Engineer: The binder covers a stretch of loops near the C-terminal end of a pentapeptide repeat-containing protein from Providencia sneebia.

The target sequence, possibly one domain of the protein, is: MSHTHLQHACLSGANLKFATLQYADLRNTDLTHCDLTKANLTGANLQGAILFNADLSHANLTNANLANTKLCGINLMTVIF

The starting minibinder, 66 residues long, is: SPSNENEKNAIEAFESTMDQLGISPKEKKKLIKQAKKIFEQKPDLTILERLKIFVKMLKEALKKQQ

In silico complex, binder last:
């Protein structure tokens, strides 16, 4: 799957439901209030990304890089690790 | 330091998760204290590893309420 290059993008409030973002470069991306429900983020680089109040329900974060990622307002219970 | 920031970010995710589940303030404080004790003994954990540990702890705590 794609190695999408979205570093430094502003995607706040975006509908990313079911997004195929495996190995995506999401460094320093603004994902505030994004709907990432069931998104595939396997191996994605989220270093420095802002996930304030993002919906990660059933999203796959296996092997994702979350260094310095802002995670306030999320719910982890259905996230796949 | 980067490891302190990673722990802070992980704890914020734990708190927001517990708040959305309606976990009482007393139980939330207990679970946060337990998580911090584990992280002090394993300071090199990544955020992802810390989130995995917390979710396991929370699922075990919720199972006891059944």
């Amino acid at each position: 799957m794609s190695h999408t290059h979205l570093q430094h993008a502003c995607l706040s409030g975006a509908n990313l439901k079911f997004a195929t973002l495996q190995y995506a470069d999401l460094r320093n991306t603004d994902l505030t209030h994004c709907d990432l429900t069931k998104a595939n983020l396997t191996g994605a680089n989220l270093q420095g990304a802002i996930l304030f109040n993002a919906d990660l329900s059933h999203a796959n974060l296996t092997n994702a890089n979350l260094a310095n990622t802002k995670l306030c307002g999320i719910n982890l219970m259905t996230v796949i690790f | 330091s980067p490891s302190n920031e990673n722990e802070k970010n992980a704890i914020e995710a734990f708190e927001s998760t517990m708040d959305q589940l309606g976990i009482s303030p007393k139980e939330k404080k207990k679970l946060i204290k337990q998580a911090k004790k584990i992280f002090e003994q394993k300071p090199d954990l990544t955020i992802l590893e810390r989130l995995k540990i917390f979710v396991k702890m929370l699922k075990e705590a919720l199972k006891k309420q059944q």

Analyst: That surface offers hydrophobic side chains and exposed backbone, which the binder meets with helices 1 and 3. All structures and binding effects here are computed rather than measured, and may be mistaken.

Engineer: Ala13, in binder helix 1, rests against target Leu71 and Leu76. What does Ala13Ile do?

Analyst: Computed binding goes down sharply. Isoleucine touches both leucines, but binder Glu5 loses its salt bridge to target Lys70, and binder Asn9 its hydrogen bond to target Thr69. The extra bulk probably displaces the helix.

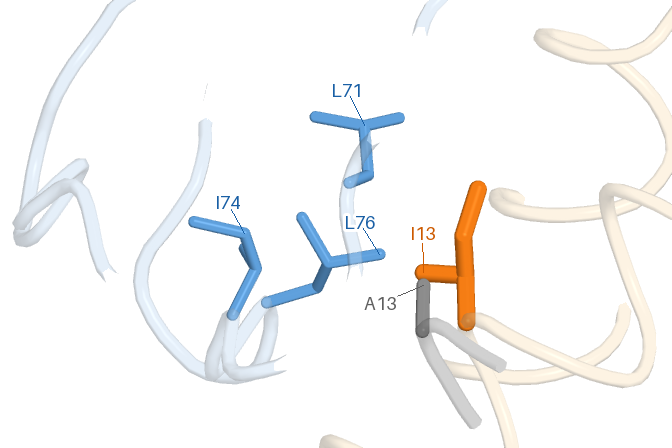
Ala13Ile, with the old side chain gray, the new one orange, and target Leu71, Ile74 and Leu76 blue. Here and below, any dashes link polar atoms that lie close in one sampled model; the text follows the consensus of the predictions, so the two can differ.

Engineer: In helix 3, Leu58 contacts target Met77. How about Leu58Arg?

Analyst: It is expected to reduce affinity. Arginine still reaches Met77, but a charged side chain likely suits methionine less than compact, nonpolar leucine does.

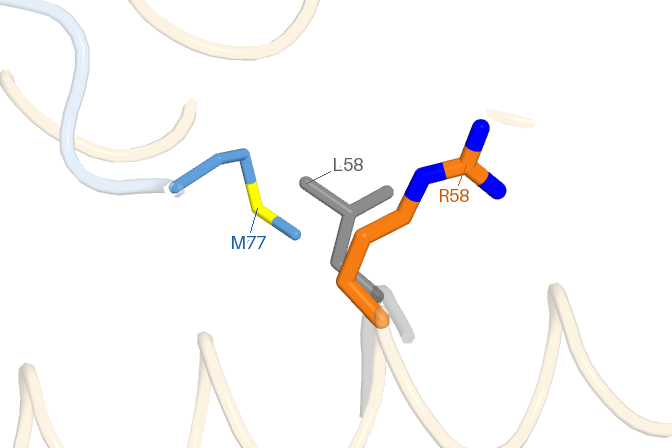
Leu58Arg beside target Met77.

Engineer: And Ser16Leu/Leu51Pro? Ser16 hydrogen-bonds to the target backbone at Gly73 and Ile74, while Leu51 lies against target Leu76 and Phe81.

Analyst: This variant underperforms badly in silico, and no reliable binding pose emerges. Leucine lacks serine's hydroxyl and proline may break helix 3, so either could be responsible.

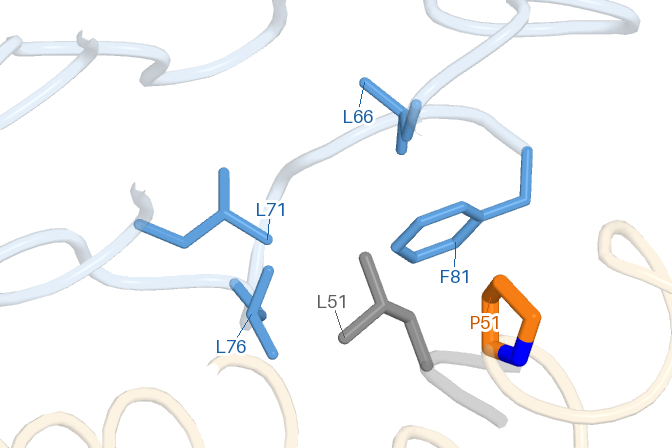
Leu51Pro, overlaid on the earlier pose, with target Leu66, Leu71, Leu76 and Phe81.

Engineer: Gln20 also bonds to the backbone of target Gly73 and Ile74, and touches Asn75. What about Gln20Lys?

Analyst: It is predicted to be beneficial and becomes the baseline, the design that subsequent variants build on. Lysine keeps the Gly73 bond, loses the Ile74 bond and lies along all three residues. That trade does not clearly explain the gain.

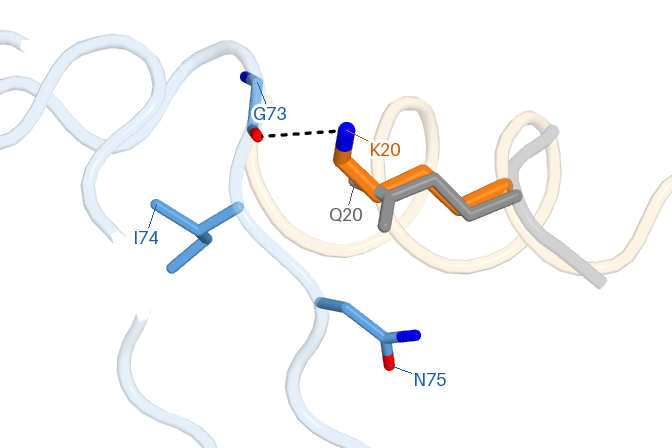
Gln20Lys with target Gly73, Ile74 and Asn75.

Engineer: How does Leu51Met/Lys59Arg fare? Leu51 meets target Leu76 and Phe81, and Lys59 meets target Met77.

Analyst: Computed binding holds level, so the baseline stays. Methionine additionally reaches target Leu66 and Leu71, and arginine bonds to the Met77 backbone. The cost of ordering flexible side chains may offset those additions.

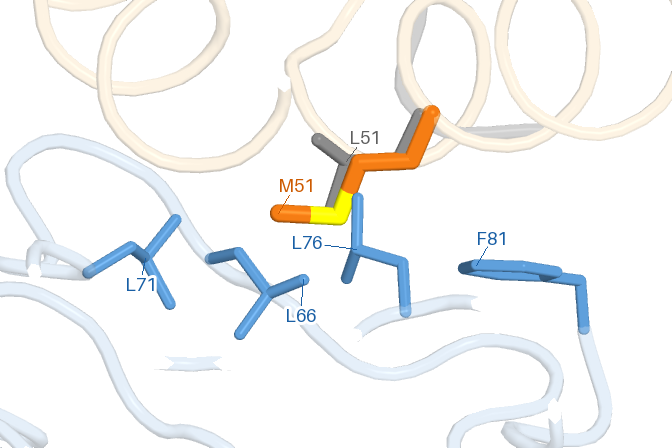
Leu51Met among target Leu66, Leu71, Leu76 and Phe81.

Engineer: Back at Leu58, against target Met77, what does Leu58Tyr give?

Analyst: A large drop in computed binding. The Met77 contact persists, so perhaps the ring is too bulky for this space.

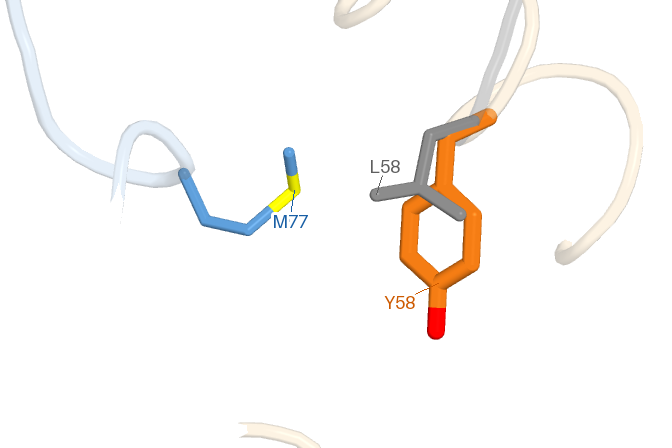
Leu58Tyr beside target Met77.

Engineer: And Leu58Asp, at that same contact?

Analyst: It is predicted to be strongly deleterious. Short, charged aspartate hardly reaches Met77. Taken together, the replacements here suggest a need for a medium-sized aliphatic side chain.

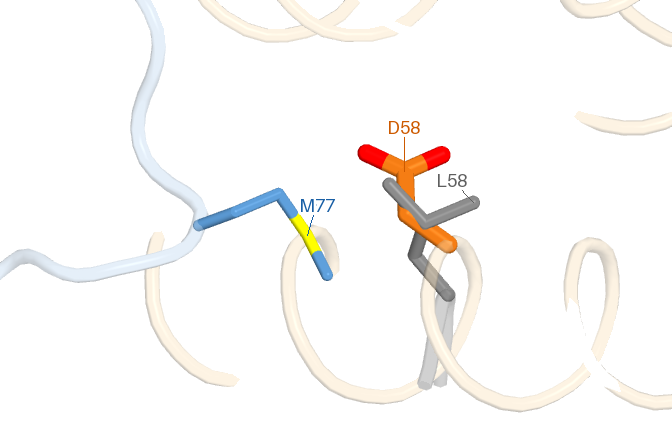
Leu58Asp with target Met77.

Engineer: Thr17 bonds to the target backbone at Ile74 and Leu76, and nestles against Asn75, Leu76 and Met77. What happens with Thr17Tyr?

Analyst: It is expected to reduce affinity greatly. Tyrosine keeps the packing and bonds to Asn75, but both backbone bonds disappear, as does binder Ser16's bond to Ile74. The ring probably pries helix 1 off the loop.

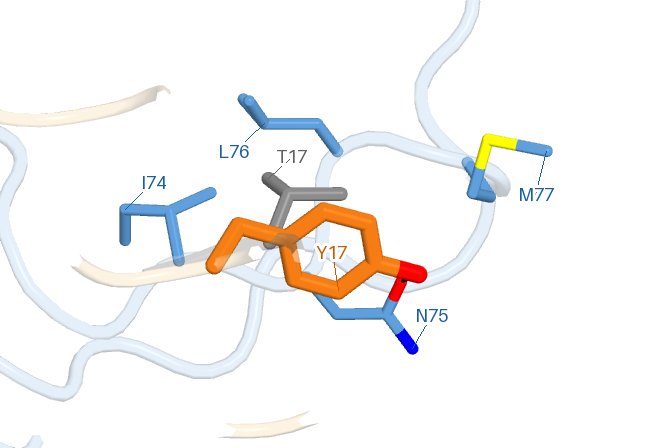
Thr17Tyr with target Ile74, Asn75, Leu76 and Met77.

Engineer: Leu21 leans on target Met77. What about Leu21Asn?

Analyst: It outperforms the baseline in silico and is carried forward. Asparagine still touches Met77 and adds a hydrogen bond to target Asn75, while Met77 exchanges its contact with binder Thr17 for one with binder Leu62. Pairing the two amides plausibly supplies the gain.

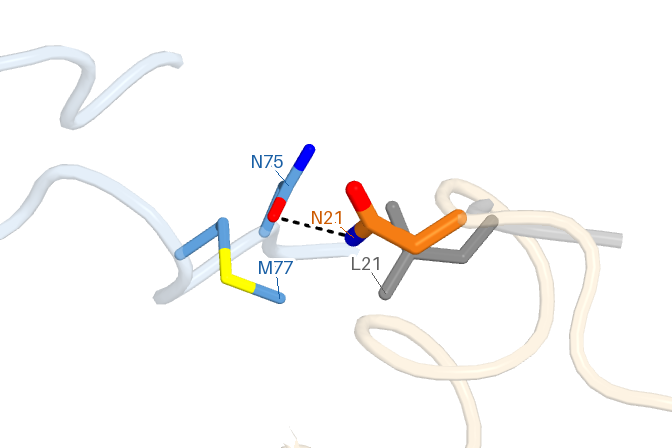
Leu21Asn with target Asn75 and Met77.

Engineer: Gln65, at the end of helix 3, has no lasting target contact. Does Gln65Glu matter?

Analyst: It is predicted to be neutral and is not kept. Glutamate also stays clear of the target, and a few contacts shift elsewhere without apparent consequence.

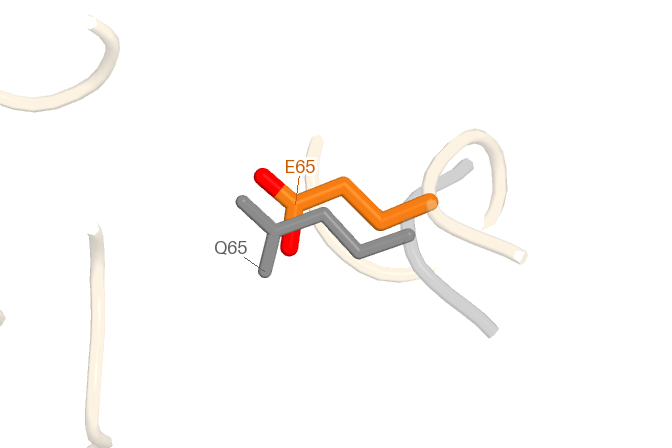
Gln65Glu, with no target residue near enough to draw.

Engineer: Phe54, in the same helix, also lacks a stable target contact. And Phe54Leu?

Analyst: Computed binding is about the same, so phenylalanine stays. Leucine does not engage the target either, which may be why.

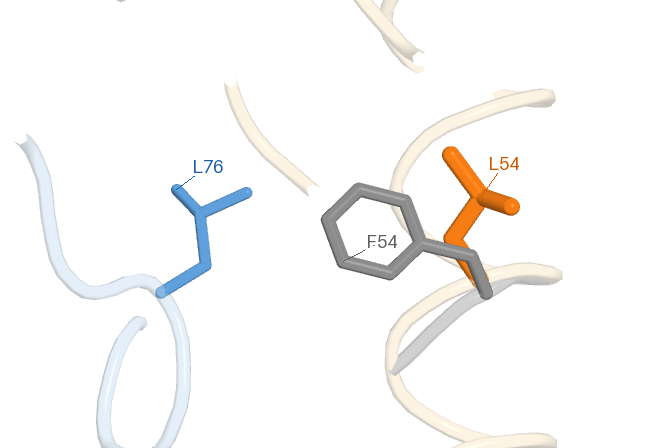
Phe54Leu with target Leu76.

Engineer: What about Glu12Asp/Arg50Tyr? Glu12, in helix 1, only grazes target Cys72, and Arg50, in helix 3, has no consistent target partner.

Analyst: The pair is expected to enhance affinity and joins the baseline. Aspartate settles against Cys72, tyrosine makes no lasting contact, and binder Thr17 loses a bond to the target Ile74 backbone. The shorter acid may fit better, or tyrosine may stabilize the binder, but their effects cannot be separated.

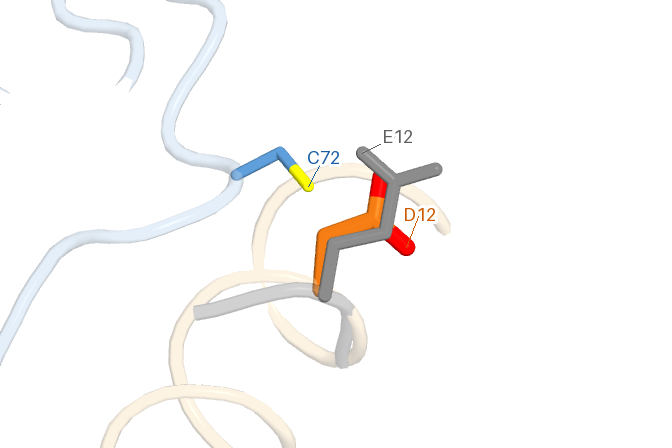
Glu12Asp beside target Cys72.

Engineer: Asn9 bonds to the backbone of target Thr69, and Val55 sits on target Leu76 and Phe81. How does Asn9His/Val55Tyr do?

Analyst: It underperforms in silico. Histidine touches target Asn68, Thr69 and Lys70 without that bond, and binder Glu5 loses its salt bridge. Tyrosine adds packing and a backbone bond at target Met77. The polar losses may outweigh the gains, though neither replacement is isolated.

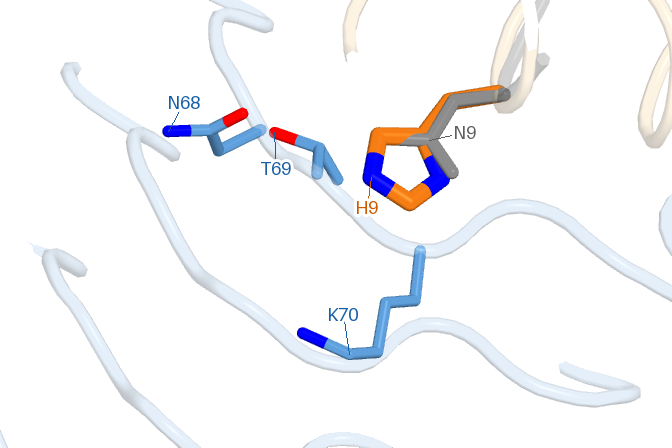
Asn9His with target Asn68, Thr69 and Lys70.

Engineer: Lys20 now bonds to target Gly73 and touches Asn75. What does the reversal, Lys20Gln, do?

Analyst: It comes out neutral in silico, and lysine stays. Glutamine regains the backbone bond to target Ile74. Lysine's earlier advantage may depend on its surroundings, which now include binder Asn21.

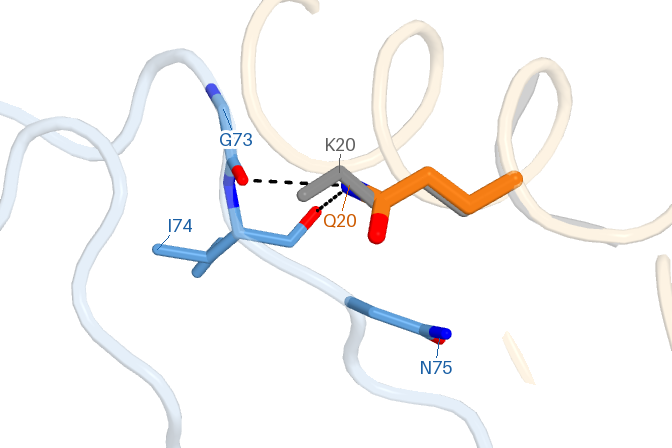
Lys20Gln with target Gly73, Ile74 and Asn75.

Engineer: And Lys20Leu, starting from those same contacts?

Analyst: Expected affinity is essentially unchanged, as is the baseline. Leucine gives up the Gly73 bond but still touches Asn75, and binder Thr17 recovers a bond to target Ile74. Neither charge nor hydrogen bonding seems essential at position 20.

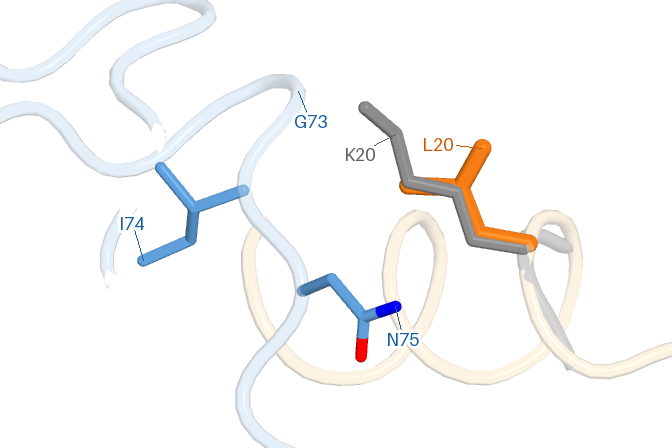
Lys20Leu with target Gly73, Ile74 and Asn75.

Engineer: Lys52, in helix 3, lies against target Phe81. What about Lys52Arg?

Analyst: It matches the baseline in silico and is not adopted. Arginine keeps the contact, probably because either long side chain can rest on the ring.

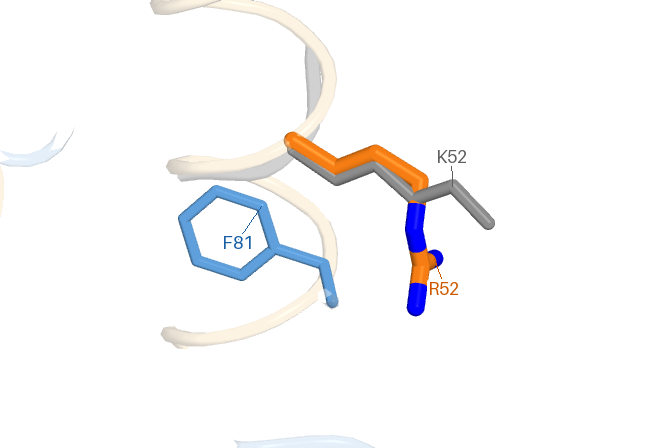
Lys52Arg beside target Phe81.

Engineer: A turn away, Leu48 touches target Asn63, Leu66 and Phe81. What does Leu48Ile change?

Analyst: Computed binding hardly moves, so leucine remains. Isoleucine loses Asn63, and binder Val55 loses Phe81. Keeping Leu66 and Phe81 covered from position 48 appears sufficient.

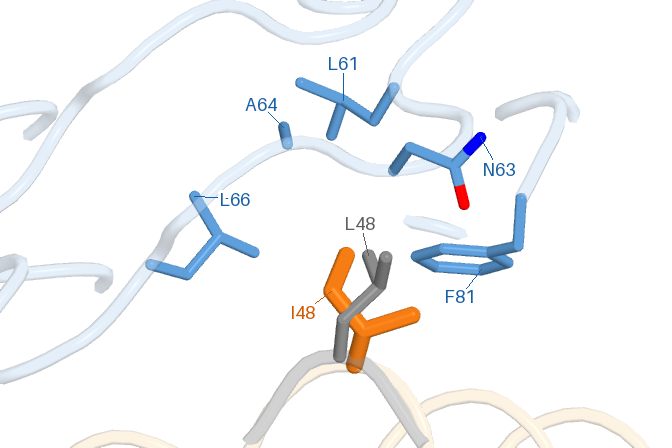
Leu48Ile with target residues including Asn63, Leu66 and Phe81.

Engineer: And Ile32Val/Ile47Leu? Ile32, in helix 2, is off the interface, while Ile47, in helix 3, meets target Leu66 and Ala67.

Analyst: The pair is predicted to be neutral and is left out. Valine stays off the target, and leucine retains only Leu66. Both replacements preserve hydrophobic character, which likely explains the tolerance.

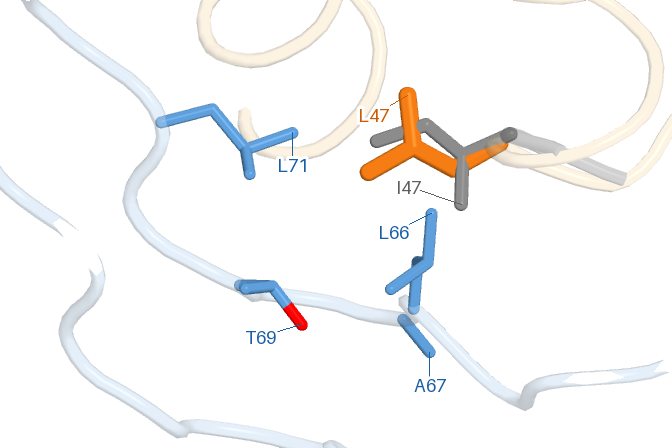
Ile47Leu with target Leu66, Ala67, Thr69 and Leu71.

Engineer: Which design is best overall?

Analyst: The one carrying Glu12Asp/Gln20Lys/Leu21Asn/Arg50Tyr. It far outperforms the start in silico, and its interface is confidently predicted.

Its sequence is: SPSNENEKNAIDAFESTMDKNGISPKEKKKLIKQAKKIFEQKPDLTILEYLKIFVKMLKEALKKQQ

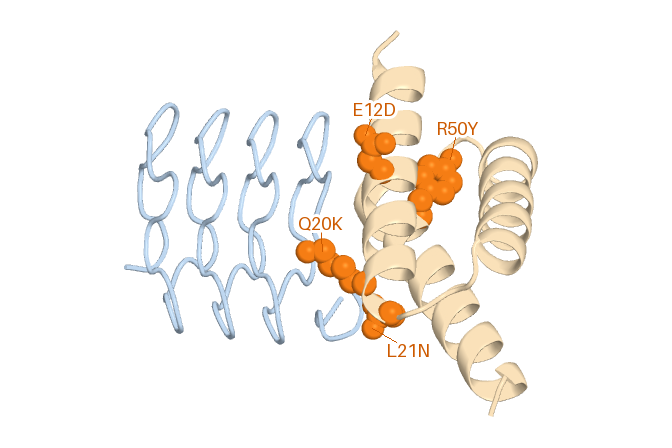
The final complex, with the target pale blue, the binder pale orange, and side chains that differ from the start as orange spheres.

Engineer: So what does this target want from a binder?

Analyst: The predictions favor a helix 1 that sits close to the target backbone, with a small residue at binder position 13 and compact hydrogen-bonding ones at 9, 16 and 17. Binder Glu5 pairs with target Lys70, and binder Asn21 with target Asn75. Binder Asp12 and Tyr50 are favored as a pair, while position 20 accepts lysine, glutamine or leucine in the final setting.

On helix 3, they favor aliphatic side chains at 47, 48, 51 and 55 over target Leu66, Leu76 and Phe81, and leucine at 58 against target Met77. They disfavor bulk at 13 and 17, charge or an aromatic ring at 58, and the combinations Ser16Leu/Leu51Pro and Asn9His/Val55Tyr. Extra contacts alone do not reliably raise computed binding, especially when existing polar bonds are lost.